# Mutating a nanobody against a DUF3024 domain-containing protein

Target, a DUF3024 domain-containing protein from Actinomycetes (possibly a single domain of it): MPDLPAPEPPAEQVALRATVEAVLRDYEGTASYSHNDRFGESDNRREAVYGWGTTIVPQAAGDPIEVWFDGLDEDIAVWQDSGGPWWRRRRRSNWHEWRDLTDLDSVLADVTRVVRTLLSDYR

Starting nanobody, numbered sequentially along the chain: QVQLQESGGGLVQAGGSLRLSCAASGSISSFNFLTWYRQAPGKQREWVATMFNDGKKVYASSVEGRFTLSRDNAKNTVYLQMNSLKPEDTAVYYCNLGKDFRSYWGQGTQVTVSS

Predicted starting complex, target first:
């Protein structure tokens, strides 16, 4: 962690976490909330930039689902690693990304739909 | 890039124990999850257990109570302690690390449990 103070979670992350929590009330699974620091540059100085997200392990199958807000690029992604050996015969990375968060409510509705769809595969 | 190496597999009689290691060649101080999968010949890959960055751990029902995850941060290694092994635990075990929207896989280690 650089010497800079840790930034407060942005409003997008707060809303995203609440969205995931609401979805998880209807599904069994374990969630872990985390962040990591990333370095970015602004005006000739380094600053700590955080990504925040939720890792969900569905009870029935355990393939992790990642729901993340990138504090540097300010986008949201939902991604599931379907698992595979070192090469990964790419059955499918369910990758969804929202780069325009101007209508955040619409983005969160899409995130809700995607996460519910992924979790429904493990009922 | 992170490279993962599993070790600790082998042949063991039913009721025995093994400890698998998943060691990373790069820093994993901020991974999102580390998952063990296994695959027996002719079967689909089975999720075994996941450790989250915050230390929370979840296990498949078929192994809960017998398998235990632990972590040694100084060595960038996650362990899977497997006790009370059964022939149905026979498989190649793979570790999978999730970090920064990337998935890293080891090459696997064979576990064989004889009756």
């Amino acid at each position: 962690m650089p010497d800079l103070p840790a930034p407060e979670p942005p409003a997008e992350q707060v809303a995203l976490r609440a969205t995931v929590e609401a979805v998880l009330r209807d599904y069994e699974g374990t969630a872990s909330y985390s962040h990591n620091d990333r370095f970015g540059e602004s005006d000739n100085r380094r600053e700590a930039v955080y990504g925040w997200g939720t890792t969900i392990v569905p009870q029935a199958a355990g393939d992790p689902i990642e729901v993340w807000f990138d504090g540097l690029d300010e986008d949201i992604a939902v991604w599931q690693d379907s698992g595979g050996p070192w090469w990964r015969r790419r059955r499918r990375s369910n990758w969804h990304e929202w780069r325009d968060l101007t209508d955040l409510d619409s983005v969160l509705a899409d995130v809700t739909r995607v996460v519910r769809t992924l979790l429904s595969d493990y009922r | 890039q992170v490279q993962l190496q599993e070790s600790g597999g082998g042949l063991v009689q039913a009721g025995g124990s093994l400890r698998l290691s998943c060691a990373a060649s790069g820093s994993i101080s901020s991974f999102n999850f580390l998952t063990w999968y296994r695959q027996a010949p002719g079967k689909q890959r089975e999720w075994v257990a996941t450790m989250f960055n915050d230390g929370k751990k979840v296990y498949a029902s078929s192994v809960e109570g017998r398998f235990t995850l632990s972590r040694d941060n100084a060595k960038n290694t996650v362990y899977l302690q497997m006790n009370s092994l059964k022939p149905e635990d026979t498989a190649v075990y793979y570790c999978n690390l999730g970090k920064d929207f990337r998935s890293y896989w080891g090459q696997g280690t064979q576990v064989t449990v004889s009756s």

All structures and outcomes below were predicted by computation, and none was measured in an experiment.

## Round 1: F31I and F33V

With F31I and F33V, computed binding went down sharply from the starting design. In the nanobody's CDR1, Phe31 had made no lasting contact, whereas Phe33 had rested against target Thr55, Pro64 and Glu66. The variant could not be placed reliably. Valine may have been too short to cover that patch, although its effect was not isolated.

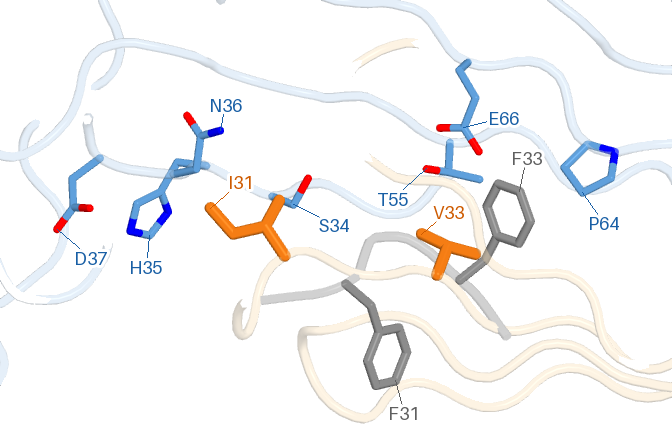
F33V and F31I near target Ser34, Thr55, Pro64 and Glu66, with old side chains gray, new ones orange and target residues blue. These views use one predicted model apiece and draw its polar contacts as dashes; the text counts only contacts that most of the models share.

## Round 2: G98H and S103G

The CDR3 mutations G98H and S103G brought a large predicted loss. Nanobody Gly98 had no consistent partner, but Ser103 had touched target Trp79 and hydrogen-bonded to Asp81. No dependable complex emerged, plausibly because glycine lacked the hydroxyl for that bond.

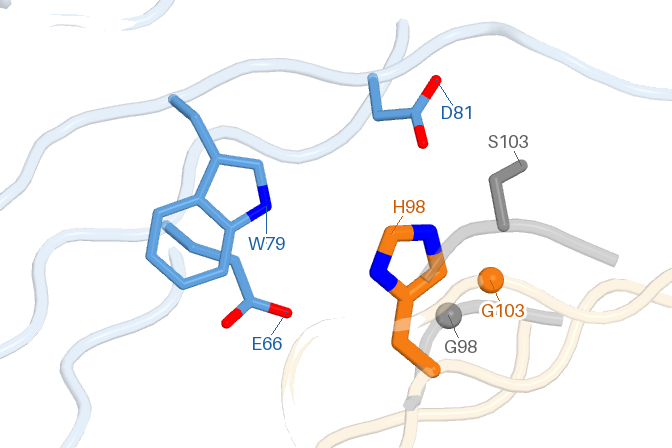
S103G and G98H with target Glu66, Trp79 and Asp81.

## Round 3: N32Y and D54N

Together, N32Y and D54N were expected to hurt badly. Nanobody Asn32 had hydrogen-bonded to target Glu66 and leaned on Trp68, while Asp54 in CDR2 had bonded to target Ser32. The variant's placement was uncertain. A bulky tyrosine may have crowded the first site, or losing the charge may have disturbed the second.

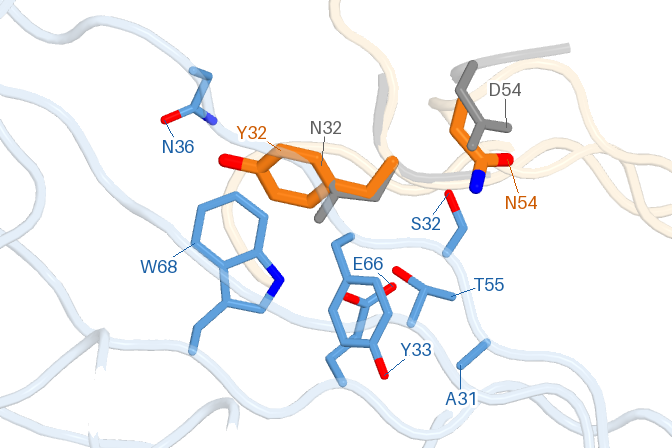
N32Y and D54N laid onto the earlier pose, near target Ser32, Glu66 and Trp68.

## Round 4: F33L and F52W

The predicted effect of F33L with F52W was negative. Nanobody Phe52 had covered the target's strand residues Thr30, Ser32, Thr55 and Val57, sharing Thr55 with nanobody Phe33. The variant docked differently: its Leu33 met target Asn94, and its Trp52 hydrogen-bonded to that residue and lay against target His96, Thr117 and Leu118. This suggested that the new pair fitted the original surface less well.

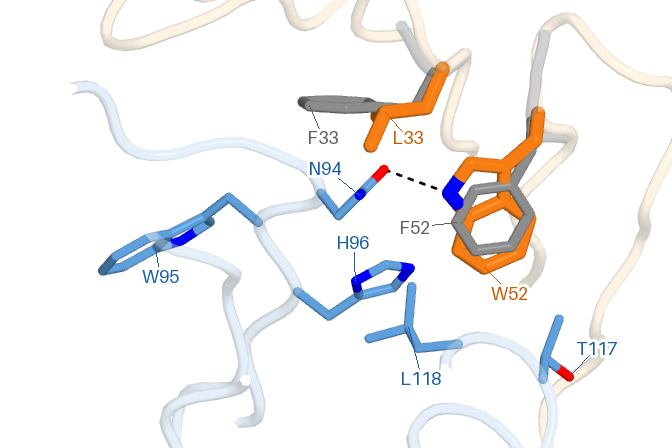
F52W and F33L near target Asn94, His96, Thr117 and Leu118, with the old binder laid onto the variant's pose.

## Round 5: F52Q and F101V

F52Q and F101V were predicted to destabilize the complex severely. They removed the CDR2 ring from the target's strands and the CDR3 ring from target Trp68, Ala77 and Trp95. No trustworthy arrangement remained. Polar glutamine and small valine probably buried less nonpolar surface.

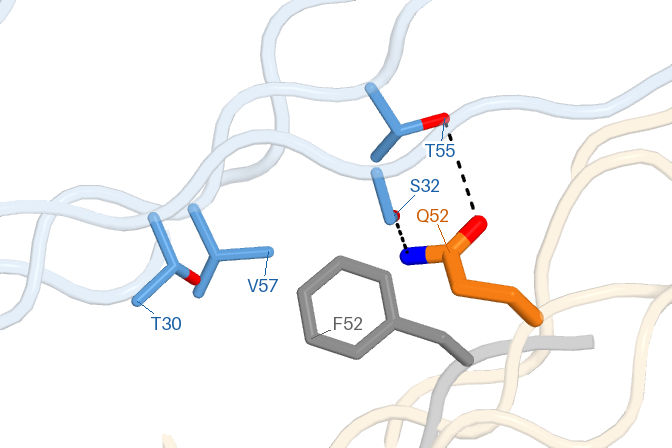
F52Q with target Thr30, Ser32, Thr55 and Val57.

## Round 6: S30K and F52Y

Combining S30K with F52Y sent computed binding far down. Nanobody Ser30 had only grazed target Asn36, while Phe52 had lain across the strands, and the variant found no convincing position. Tyrosine's hydroxyl may have been costly to bury, though the long, charged lysine could also have been responsible.

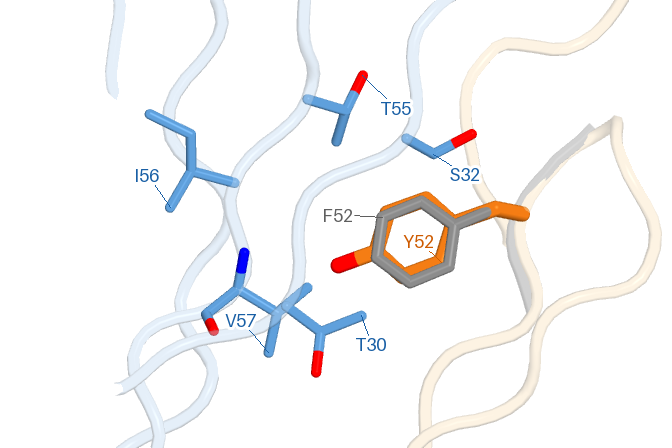
F52Y laid onto the earlier pose, beside target Thr30, Ser32, Thr55 and Val57.

## Round 7: N32E and T50L

A large predicted loss followed N32E and T50L. Nanobody Asn32 had bonded to target Glu66, and nanobody Thr50 had sat against target Val57. The new contacts could not be established, but a glutamate facing Glu66 would probably be repelled, and leucine may have needed more room than threonine.

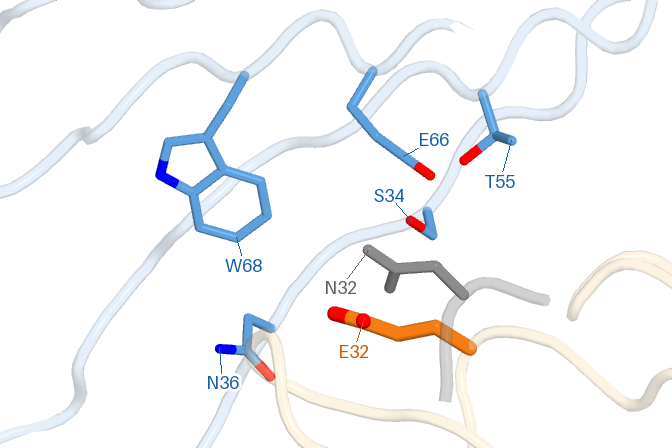
N32E with target Ser34, Glu66 and Trp68.

## Round 8: F52Y and F101I

For F52Y with F101I, the predicted effect was strongly negative. The nanobody's phenylalanines had engaged the patches around target Val57 and Trp68, respectively, and the variant had no reliable pose. Tyrosine at position 52 had now appeared in two losses, which cast suspicion on it without isolating it.

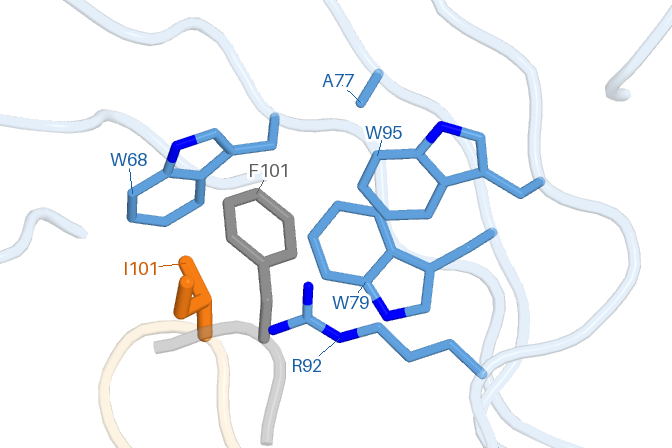
F101I with target Trp68, Ala77, Trp79 and Trp95.

## Round 9: F33L and V58D

F33L and V58D were expected to hurt greatly, so the starting design remained the current lead. Its Phe33 lay against target Thr55, Pro64 and Glu66, and its Val58 against target Thr30 and Val57. The variant's geometry was unresolved. Losing the flat ring or putting a charge beside Val57 could each explain the result.

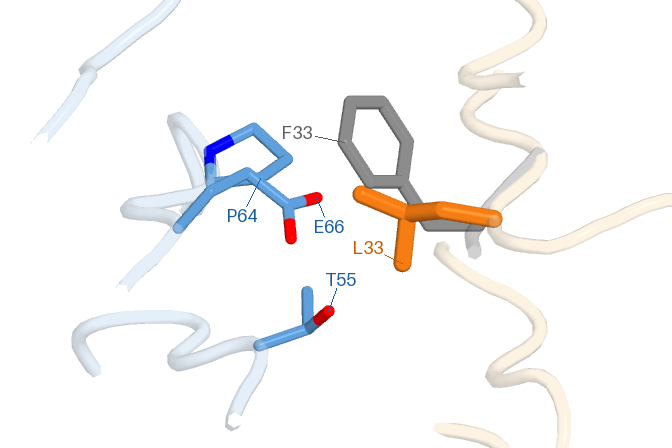
F33L laid onto the earlier pose, beside target Thr55, Pro64 and Glu66.

## Round 10: S30N and F31I

With S30N and F31I, computed binding went up, and this variant became the current lead. Where nanobody Ser30 had merely brushed target Asn36, Asn30 hydrogen-bonded to the target's His35 backbone and to Asp37. Nanobody Ile31 lightly touched target Ser34, whereas Phe31 had lacked a partner. Asparagine's longer reach toward this polar stretch was a plausible source of the gain.

Elsewhere, nanobody Asn32 switched its hydrogen bond from target Glu66 to Ser34, and nanobody Phe101 added contacts with target Asn36 and Gly53. The nanobody's Val58 lost target Val57, and its Asp100 lost a bond to target Asn36.

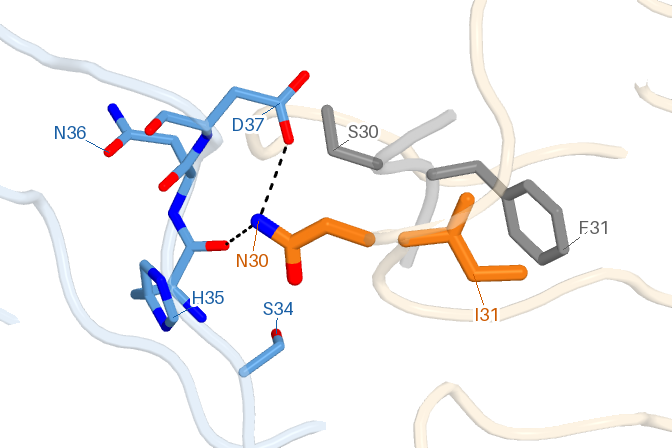
S30N and F31I with target Ser34, His35, Asn36 and Asp37.

## Round 11: F52L and V58A

F52L and V58A were predicted to stabilize the complex, and both were carried forward. Nanobody Leu52 kept phenylalanine's contacts with target Thr30, Ser32, Thr55 and Val57 and also reached Ala31. Nanobody Ala58 gave up valine's contact with target Thr30 and only skimmed Val57, while nanobody Trp105 parted from target Trp86. Leucine may have fitted the strands better while staying nonpolar, but the credit belonged to the pair.

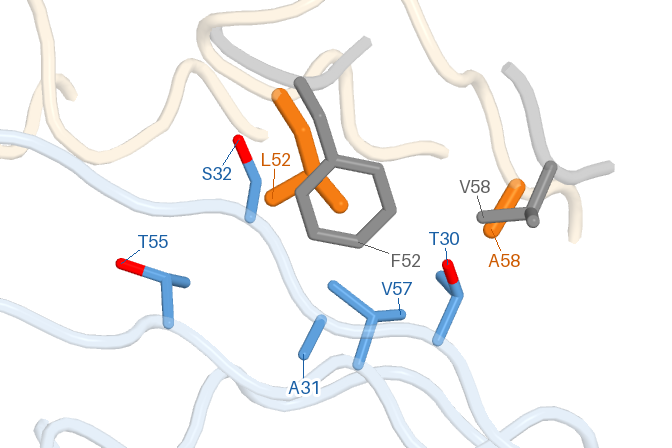
F52L and V58A with target Thr30, Ala31, Ser32, Thr55 and Val57.

## Round 12: T35R and S103D

T35R and S103D produced a large predicted loss against the current lead. Nanobody Thr35 had scarcely reached target Pro64, and nanobody Ser103 had hydrogen-bonded to target Asp81. No credible pose was found. Aspartate probably set like charges against each other where a hydrogen bond had been, and arginine may have added crowding.

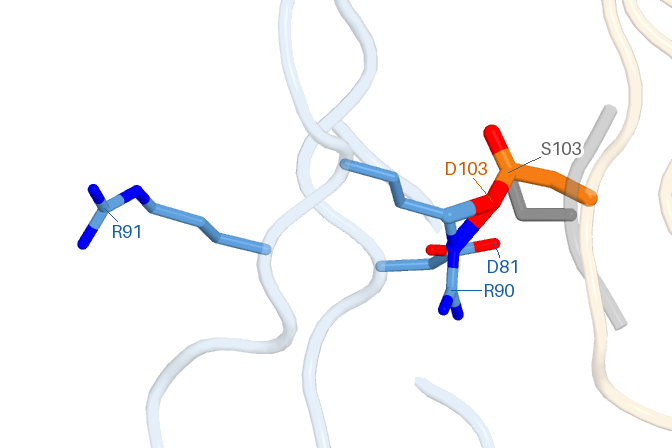
S103D with target Asp81, Arg90 and Arg91.

## Round 13: N30H and D54N

Computed binding went down steeply with N30H and D54N. Nanobody Asn30 had bonded to the target's His35 backbone and Asp37, and the backbone of nanobody Asp54 to target Ser32. The variant could not be positioned with confidence. Histidine may have failed to reproduce the amide's bonding geometry, although D54N had also featured in an earlier loss.

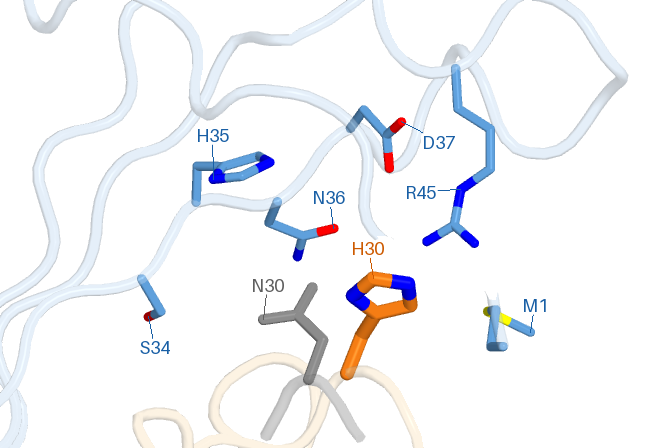
N30H with target Ser34, His35, Asn36 and Asp37.

## Round 14: K56S and K99H

The pair K56S and K99H was expected to hurt. Nanobody Lys56 had lain along target Thr30 and bonded to the Ala31 backbone, whereas serine made no persistent contact. Nanobody Lys99 had formed a salt bridge with target Asp37; histidine instead bonded to that residue's backbone and touched target Asp37, Arg38 and Phe39. Among other shifts, nanobody Asn30 lost its bond to Asp37. The new contacts apparently did not make up for the lysines' reach and charge.

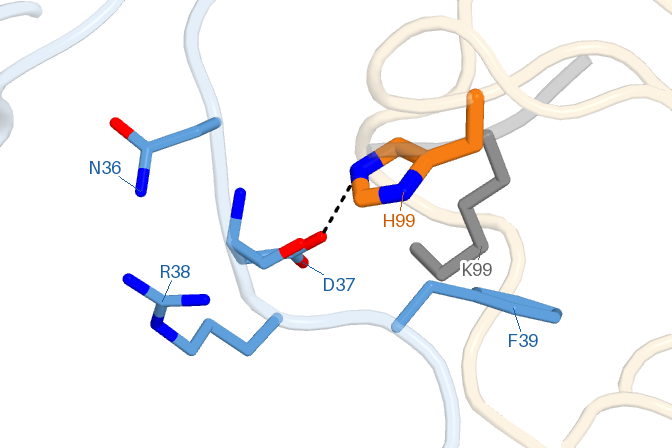
K99H with target Asn36, Asp37, Arg38 and Phe39.

## Round 15: Y59N and F101I

Y59N with F101I gave a predicted gain, and both mutations joined the current lead. Nanobody Phe101 had by now lain against target His35, Asn36, Gly51, Trp52, Gly53 and Trp68. Ile101 settled among target Trp68, Trp79 and Trp95, a plausible home for a branched nonpolar side chain. Nanobody Asn30 also gained a bond to target His35, and nanobody Asp100 lost both a backbone bond and a like-charge encounter with target Asp37.

Nanobody position 59 had no steady contact before or after, so contacts did not explain any part it played. F101I had belonged to a losing pair in round 8, a reminder that companion mutations and background matter.

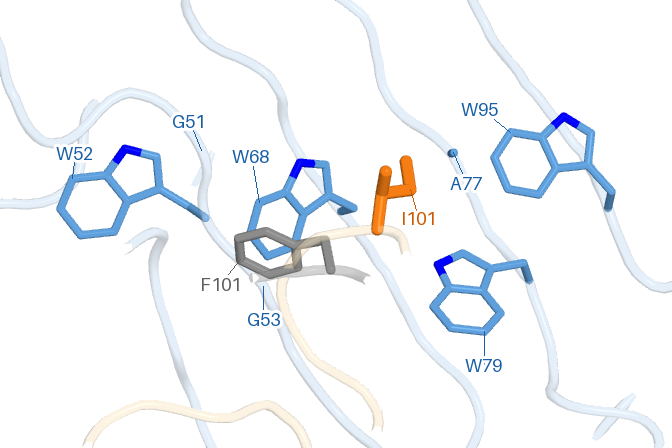
F101I with target Trp52, Trp68, Trp79 and Trp95.

## Round 16: L52T and R102Y

L52T and R102Y had a strongly negative predicted effect. Nanobody Leu52 had covered target Ser32, Thr55 and Val57, but threonine held no stable contact, and the pose shifted. Nanobody Arg102 had just reached target Trp79, whereas tyrosine leaned on target Arg90. Threonine was perhaps too small and polar to anchor CDR2.

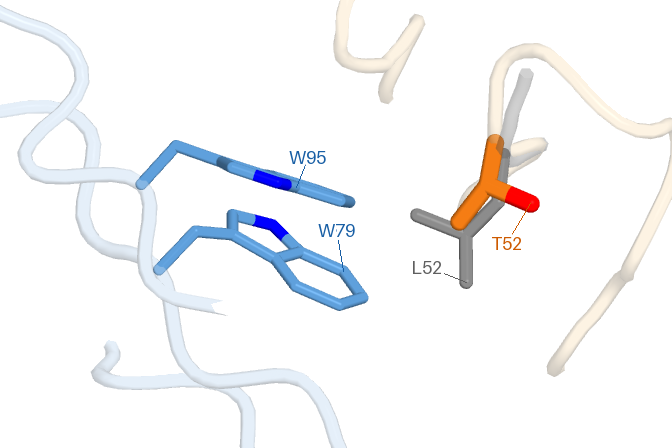
L52T with target Trp79 and Trp95, the old binder laid onto the variant's pose.

## The final design

The best design came from round 15 and carried S30N, F31I, F52L, V58A, Y59N and F101I. Its interface was modelled with confidence, and its predicted gain over the start was large.

Final nanobody: QVQLQESGGGLVQAGGSLRLSCAASGSISNINFLTWYRQAPGKQREWVATMLNDGKKANASSVEGRFTLSRDNAKNTVYLQMNSLKPEDTAVYYCNLGKDIRSYWGQGTQVTVSS

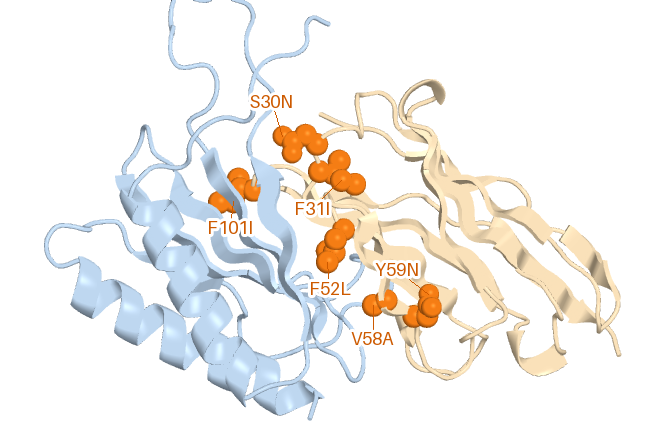
The whole final complex, with the target pale blue, the nanobody pale orange and side chains that differ from the start as orange spheres.

## What this target wants from a binder

The predictions favored nonpolar nanobody side chains at three positions: Phe33 on target Thr55, Pro64 and Glu66; Leu52 on target Ser32, Thr55 and Val57; and Ile101 among target Trp68, Trp79 and Trp95.

Around these, they favored compact hydrogen-bonding residues: Asn30 for target His35, Asn32 for target Ser34 and Glu66, Asp54 for target Ser32, and Ser103 for target Asp81. Lysines suited nanobody positions 56 and 99, reaching the target's Ala31 backbone and Asp37. Framework Tyr37, Arg45, Trp47 and Trp105 also engaged target loops, but were never varied.

The predictions disfavored acidic side chains facing target Glu66, Asp81 or Val57. Within the nanobody, they also went against smaller residues at 33, polar or larger ones at 52, and rings at 30 or 32. Because every round paired two mutations, these preferences for single positions remain inferences.